# Side-chain changes in a minibinder against an Aha1-like domain

The starting design, a 64-residue minibinder, could not be placed with confidence anywhere on its target, an Activator of Hsp90 ATPase homologue 1/2-like C-terminal domain-containing protein from Alphaproteobacteria. All structures and effects on binding described here were computed predictions, not laboratory measurements.

Target sequence: MANFETLILERDIACAPEHLFHVLTDRELRQKWSAPNDESVVTIEEYDCRAGGREETRCGPKEAPEFNTASLFHIVTPDFLSFTETLVVGGQIISISLCGHEISKSGTGSRLRVTLQITSIIGPDLFKDYRNGWSAALDNLSALAAGHGHSSQVVHFDHT

Starting design: MNKYFIMIIRFIRSEPLTPENEAEFAGLVREDEDLERRGASDSEFAALMKRFIALFKKVVARNQ

Predicted structure:
């Protein structure tokens, strides 16, 4: 039986909206922030970030990266990215999602809103994994966009 | 615990299992608990992850 959930995650990010879009969409930067921790790897194997383009990744633990994603980009504009994604392991689709990234100006920085509409094939516990994984990825993205290799609380303070 | 490791365990638990596969899964879960308890190396956890993935592949192939 399929399960359905909508997840929304938001971050204020200390960078200009144009830079945030670059960090979100640049192949090398995207590969860096999407790995949730140092024990995991995301390898982008195909990447064409434009309307009608595809992304394919291999991901998982560094010594056993046996998860794959396949995505189709539908909308790619400076302030909105929308794509569908399948997650596969062992030749089996385990989820299908529609993902949206909304970028807006917020004070001197940016606000990112990630909306995930997910169909889980393997039960509802997968939604916790999506939330935890994307939360970690967004912390990495925030640090990378602000010029730190980890979440940064001090990018705008010169006291170190 | 690596989040992909947790995901694979959940995938196997969510599938109908033959008695043989259920026994294998239970054994792997006990090994995971032992590795956690003694603070095992990343290499040991990676080897266990590969065995969980191999079991998952068997479960998926059987249920086609």
């Amino acid at each position: 039986m399929a399960n359905f959930e909508t997840l929304i995650l938001e971050r204020d990010i200390a960078c200009a909206p144009e830079h945030l879009f670059h960090v979100l969409t640049d192949r090398e930067l995207r590969q860096k922030w999407s790995a949730p921790n140092d024990e995991s790897v995301v390898t982008i194997e195909e990447y064409d970030c434009r309307a009608g383009g595809r992304e394919e990744t291999r991901c998982g633990p560094k010594e056993a990266p046996e998860f794959n994603t396949a995505s189709l980009f539908h909308i790619v504009t400076p302030d909105f990215l929308s794509f569908t994604e399948t997650l596969v392991v062992g030749g089996q689709i385990i989820s299908i999602s529609l993902c949206g990234h909304e970028i807006s100006k917020s004070g001197t920085g940016s606000r990112l809103r990630v909306t995930l509409q997910i169909t889980s094939i393997i039960g509802p516990d997968l939604f916790k994994d999506y939330r935890n994984g994307w939360s970690a990825a967004l912390d990495n993205l925030s640090a990378l966009a602000a010029g730190h290799g980890h979440s940064s609380q001090v990018v705008h303070f010169d006291h170190t | 615990m690596n989040k992909y490791f947790i995901m694979i365990i959940r995938f196997i638990r969510s599938e109908p299992l033959t008695p043989e596969n259920e026994a294998e899964f239970a054994g792997l879960v006990r090994e995971d608990e032992d590795l956690e308890r003694r603070g095992a190396s990343d290499s040991e956890f990676a080897a266990l992850m590969k065995r969980f993935i191999a079991l998952f592949k068997k479960v998926v192939a059987r249920n086609q």

Each round was built on, and compared with, the best design so far. Residues belong to the binder unless assigned to the target.

1. Alanine in place of Ile6 ranked far better and was kept. The binder now took a definite position, with Ala6, in helix 1, only grazing target Asp129. The bulkier isoleucine may have prevented the helix from settling there.

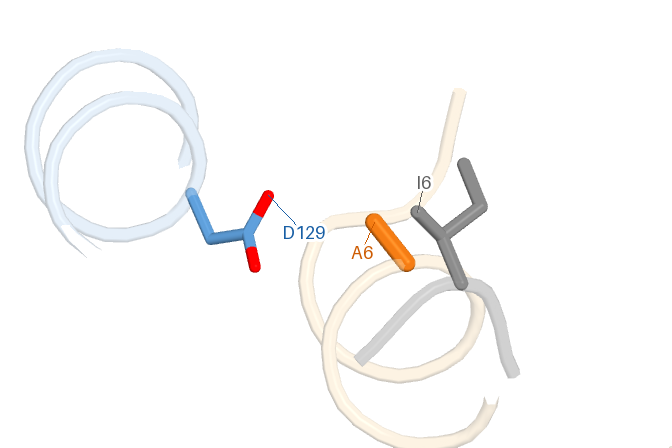
Alanine in place of Ile6 near target Asp129, with the old side chain gray, the new one orange and target residues blue. These views use one predicted model apiece and draw its polar contacts as dashes; some don't hold up in repeat predictions, and the text doesn't count them.

2. Proline in place of Lys3, with asparagine in place of Phe11, ranked far worse. The binder shifted, and position 3 left target Asp129 and Gly133 for Pro36. Position 11 exchanged target Val89 and Ile94 for Ile122 and a hydrogen bond to Asp129, while Met7 lost target Leu87 and Tyr130. Either a constraining proline or a polar amide near hydrophobic residues could have been responsible.

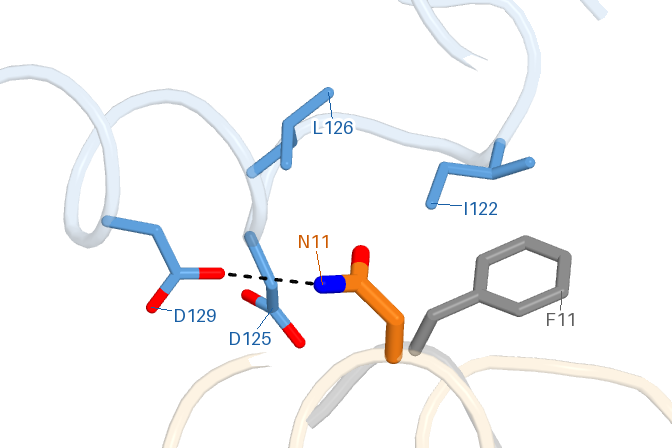
Asparagine in place of Phe11 near target Ile122, Asp125, Leu126 and Asp129, with the old binder overlaid on the new pose.

3. Isoleucine in place of Lys3 ranked about the same and was not kept. It retained the lysine's contacts with target Asp129 and Gly133 and added Pro36 and Asn132, but touching more of the surface brought no clear benefit.

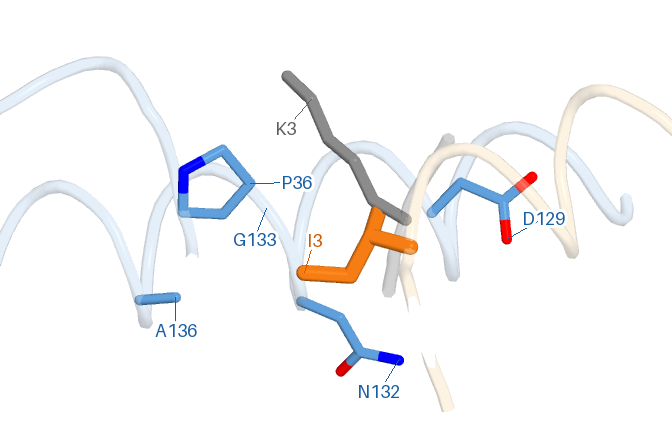
Isoleucine in place of Lys3, with target Pro36, Asp129, Asn132 and Gly133.

4. With alanine in place of Phe11, the design ranked far better and became the best so far. The ring had rested on target Val89 and Ile94, whereas alanine met target Ile122. The binder moved, and Ile8 left target Pro61 and Phe67 for Val89. A small, nonpolar, helix-favoring residue probably let helix 1 sit more comfortably.

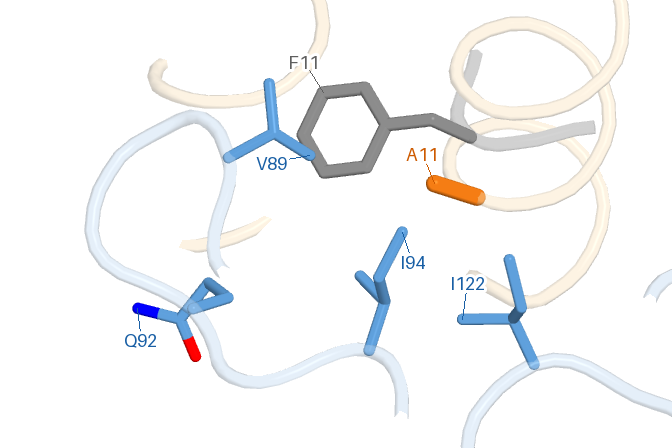
Alanine in place of Phe11, with target Val89, Gln92, Ile94 and Ile122.

5. Isoleucine in place of Lys3, together with valine in place of Ile53, ranked better, and both were carried forward. Position 3 stayed on target Pro36. In helix 3, position 53 lost target Val89 but kept Glu66, which the binder's Met49 now also reached. Ile3 had been tried alone only before the shift in round 4, so neither change could be given the credit.

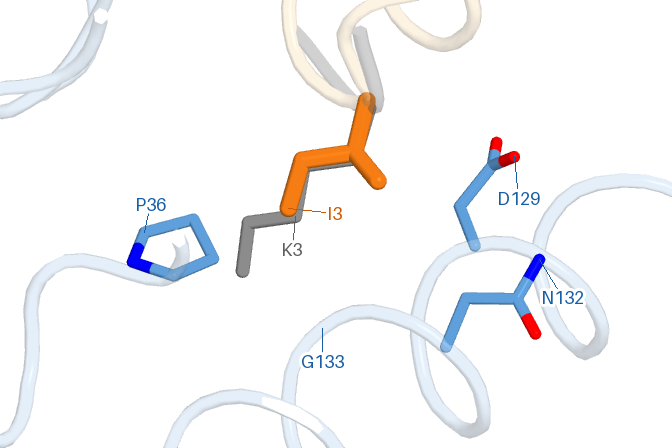
Isoleucine in place of Lys3 beside target Pro36, Asp129, Asn132 and Gly133.

6. Serine in place of Ile8 ranked far worse. Isoleucine had lain against Val89 on a target strand; serine found no lasting partner, and the binder moved, parting Ala46 from target Ala64. This suggested that the hydrophobic contact helped anchor the whole arrangement.

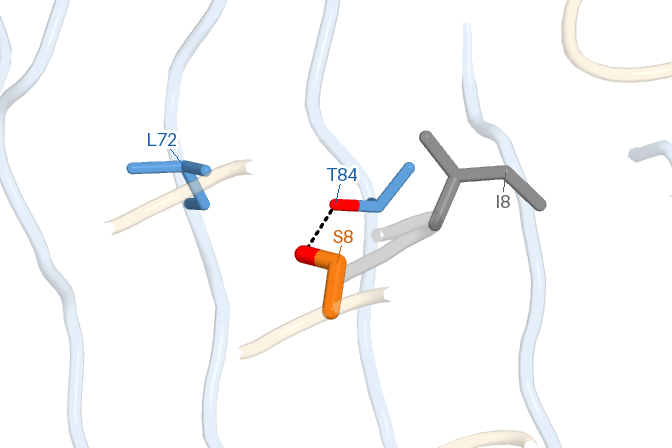
Serine in place of Ile8, with target Leu72 and Thr84 and the old binder overlaid on the new pose.

7. Serine in place of Asn2 left the ranking essentially unchanged and was set aside. This loop position's hydrogen bond to target Ser40 gave way to a glancing contact, so the bond apparently contributed little.

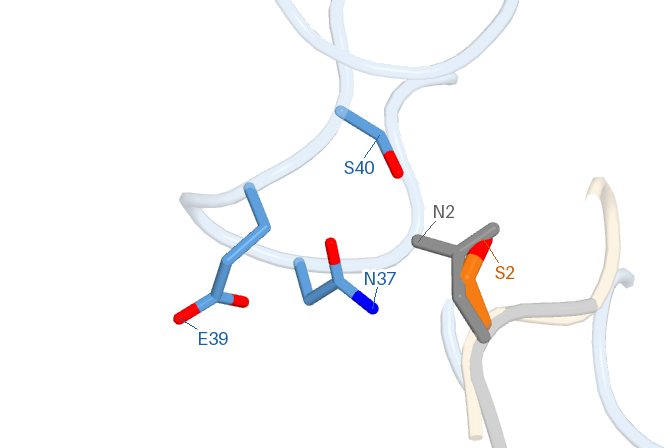
Serine in place of Asn2, with target Asn37, Glu39 and Ser40.

8. The design with methionine in place of Tyr4 and tryptophan in place of Met49 ranked far worse. Position 4 kept target Cys59, Gly60 and Phe67 but lost Pro36, Ser40 and Pro61. Trp49 gave up target Glu66 and hydrogen-bonded to the backbone of target Ala64, while Asp42 and Ala46 lost their packing on that loop. Removing the broad tyrosine ring, crowding the loop, or both could explain the fall.

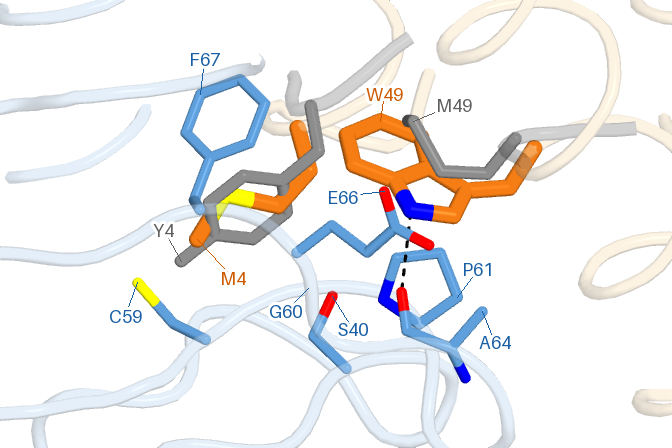
Methionine in place of Tyr4 and tryptophan in place of Met49, around target Ser40, Pro61, Ala64, Glu66 and Phe67.

9. Isoleucine in place of Ser14 ranked worse. Both side chains touched target Ile122, but Arg10 lost its hydrogen bond to the backbone of target Asp125 and its packing against target Asp129. The branched side chain may have nudged helix 1, at a cost that new hydrophobic contacts from Met7 and Val53 did not repay.

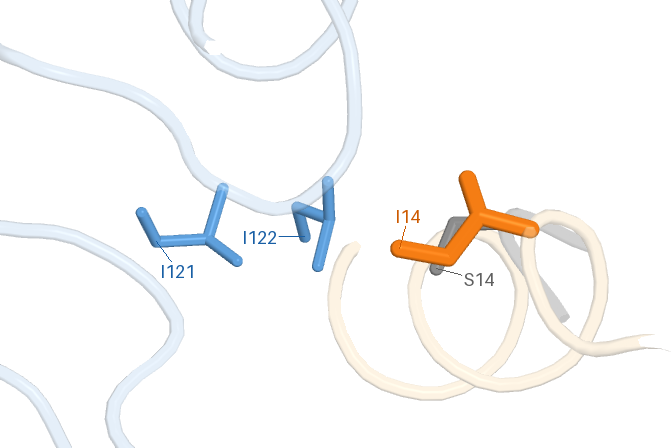
Isoleucine in place of Ser14, with target Ile121 and Ile122.

10. Isoleucine in place of Met7 and serine in place of Gln64 together ranked about level with the best design so far, and neither was retained. Position 7 lost target Leu87 but still met Phe67, Leu126 and Asp129, suggesting that another hydrophobic residue could serve there. Position 64 made no persistent target contact in either form.

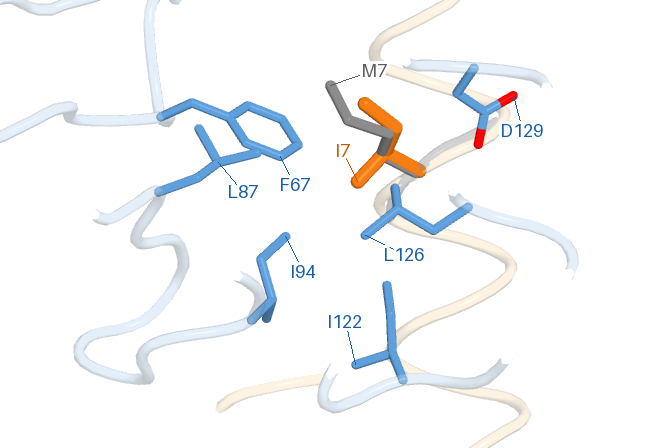
Isoleucine in place of Met7, with target Phe67, Leu87, Leu126 and Asp129.

11. Arginine in place of Lys50 ranked much the same and was not adopted. Packing against target Ala64 gave way to a hydrogen bond with the backbone of target Glu63, seemingly an even trade that preserved the positive charge.

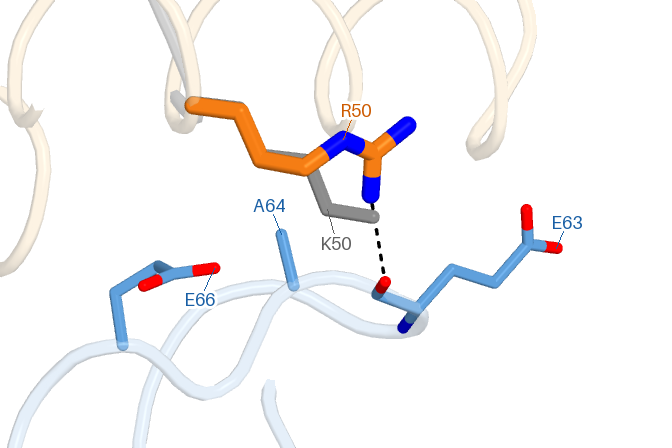
Arginine in place of Lys50, with target Glu63, Ala64 and Glu66.

12. Tryptophan in place of Tyr4 made little difference to the ranking, so tyrosine stayed. The new ring covered the same target residues (Pro36, Ser40, Cys59, Gly60, Pro61 and Phe67) and hydrogen-bonded to target Ser40 as Asn2 ceased to. The patch appeared to accept either large aromatic residue.

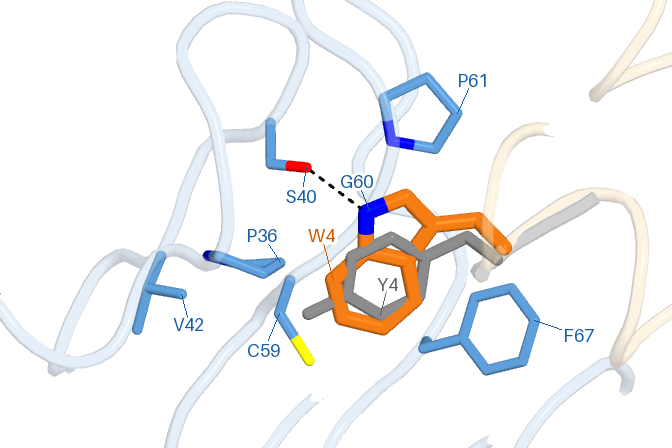
Tryptophan in place of Tyr4, with target Pro36, Ser40, Cys59, Gly60, Pro61 and Phe67.

13. Tyrosine in place of Ser14, paired with asparagine in place of Asp42, ranked about the same and was dropped. Tyr14 reached beyond target Ile122 to Ile121 and Gly123 and hydrogen-bonded to the backbone of target Met1. Asn42 removed a negative charge near target Glu63 but only brushed target Lys62, against which aspartate had packed. The contacts did not explain why these apparent gains failed to help.

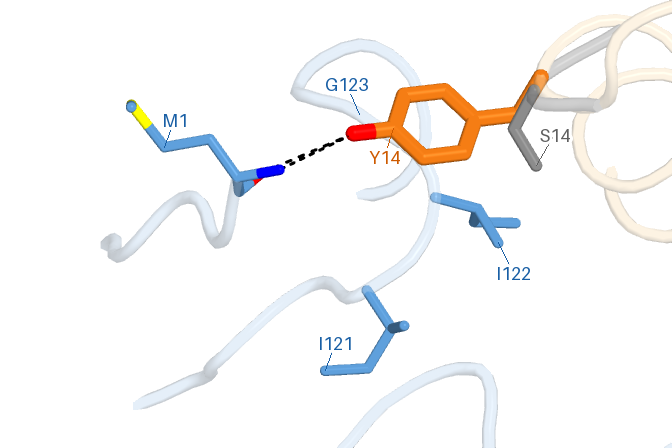
Tyrosine in place of Ser14, with target Met1, Ile121, Ile122 and Gly123.

14. With glutamine in place of Ala46, the design ranked worse. Glutamine kept target Glu63 and Ala64 and added a hydrogen bond to the former's backbone, but Asp42 lost target Lys62, and Lys50 left target Ala64 for a salt bridge with Glu66. The longer side chain probably disturbed the close fit of helix 3 against this loop.

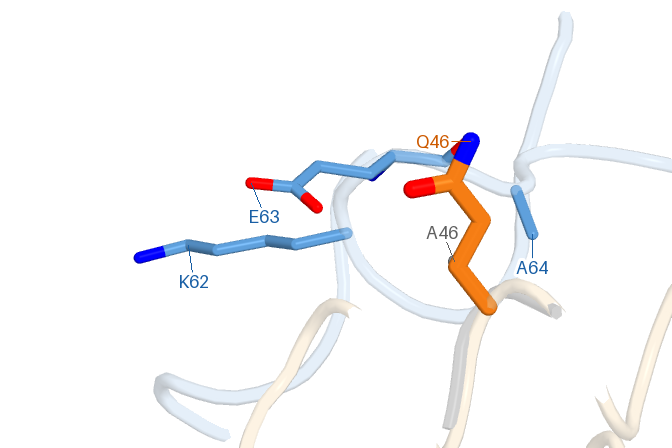
Glutamine in place of Ala46, with target Lys62, Glu63 and Ala64.

15. Valine in place of Ile3, with glutamate in place of Arg62, ranked no differently to speak of and was not kept. Position 3 moved from target Pro36 to Asp129, while position 62 had no stable partner on the target with either charge.

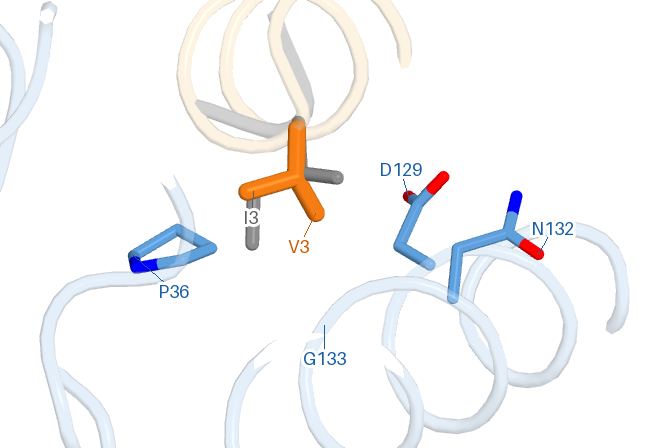
Valine in place of Ile3, with target Pro36, Asp129, Asn132 and Gly133.

16. Leucine in place of Tyr4, combined with phenylalanine in place of Val53, ranked far worse. Position 4 lost target Ser40 and Pro61, and its neighbors Asn2 and Phe5 also lost contacts, although Phe53 added target Phe67 and Val89. As in round 8, the missing ring at position 4 was a plausible cause, but added bulk in helix 3 could not be excluded.

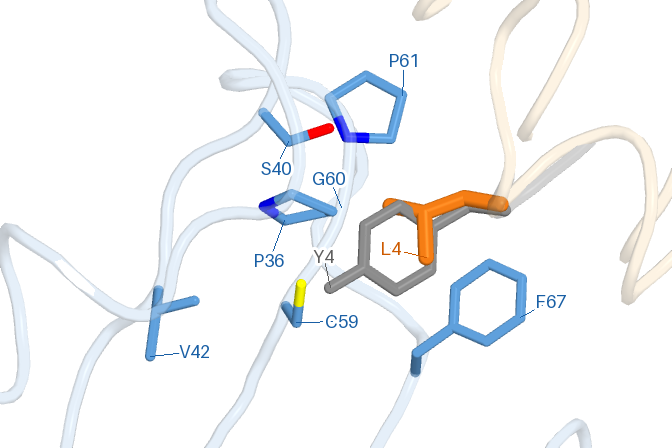
Leucine in place of Tyr4, with target Pro36, Ser40, Cys59, Gly60, Pro61 and Phe67.

The best design overall came from round 5. It carried isoleucine in place of Lys3, alanine in place of both Ile6 and Phe11, and valine in place of Ile53. It ranked far better than the start, and its interface was predicted with confidence.

Final design: MNIYFAMIIRAIRSEPLTPENEAEFAGLVREDEDLERRGASDSEFAALMKRFVALFKKVVARNQ

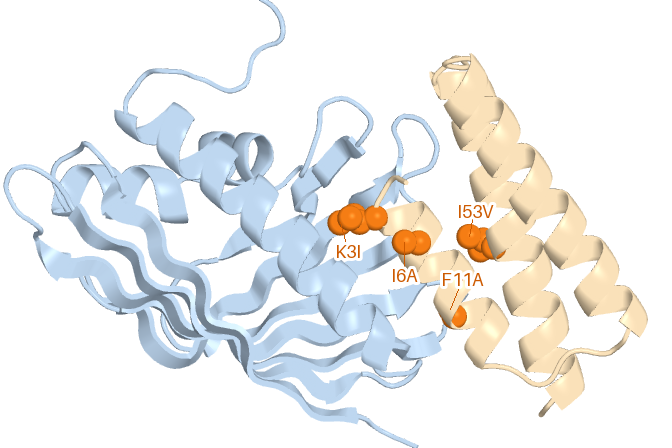
The whole final complex, with the target pale blue, the binder pale orange and side chains that differ from the start as orange spheres.

Against this target, the predictions favored a helix 1 with small residues at positions 6 and 11 set among larger anchors. These were an aromatic ring at 4 over target Pro61 and Phe67, a hydrophobic residue at 7 against target Phe67 and Leu126, and isoleucine at 8 on target Val89. Arg10, never varied, formed salt bridges with target Asp125 and Asp129. In helix 3, the favored design laid Ala46, Met49 and Val53 along the target's Pro61 to Phe67 stretch, with lysine or arginine acceptable at 50. The predictions disfavored serine at 8, isoleucine at 6 or 14, phenylalanine at 11, glutamine at 46 and, less certainly, a nonaromatic residue at 4. Overall, they rewarded side chains that seemed to let both helices sit close, and an added hydrogen bond was no guarantee of a better rank.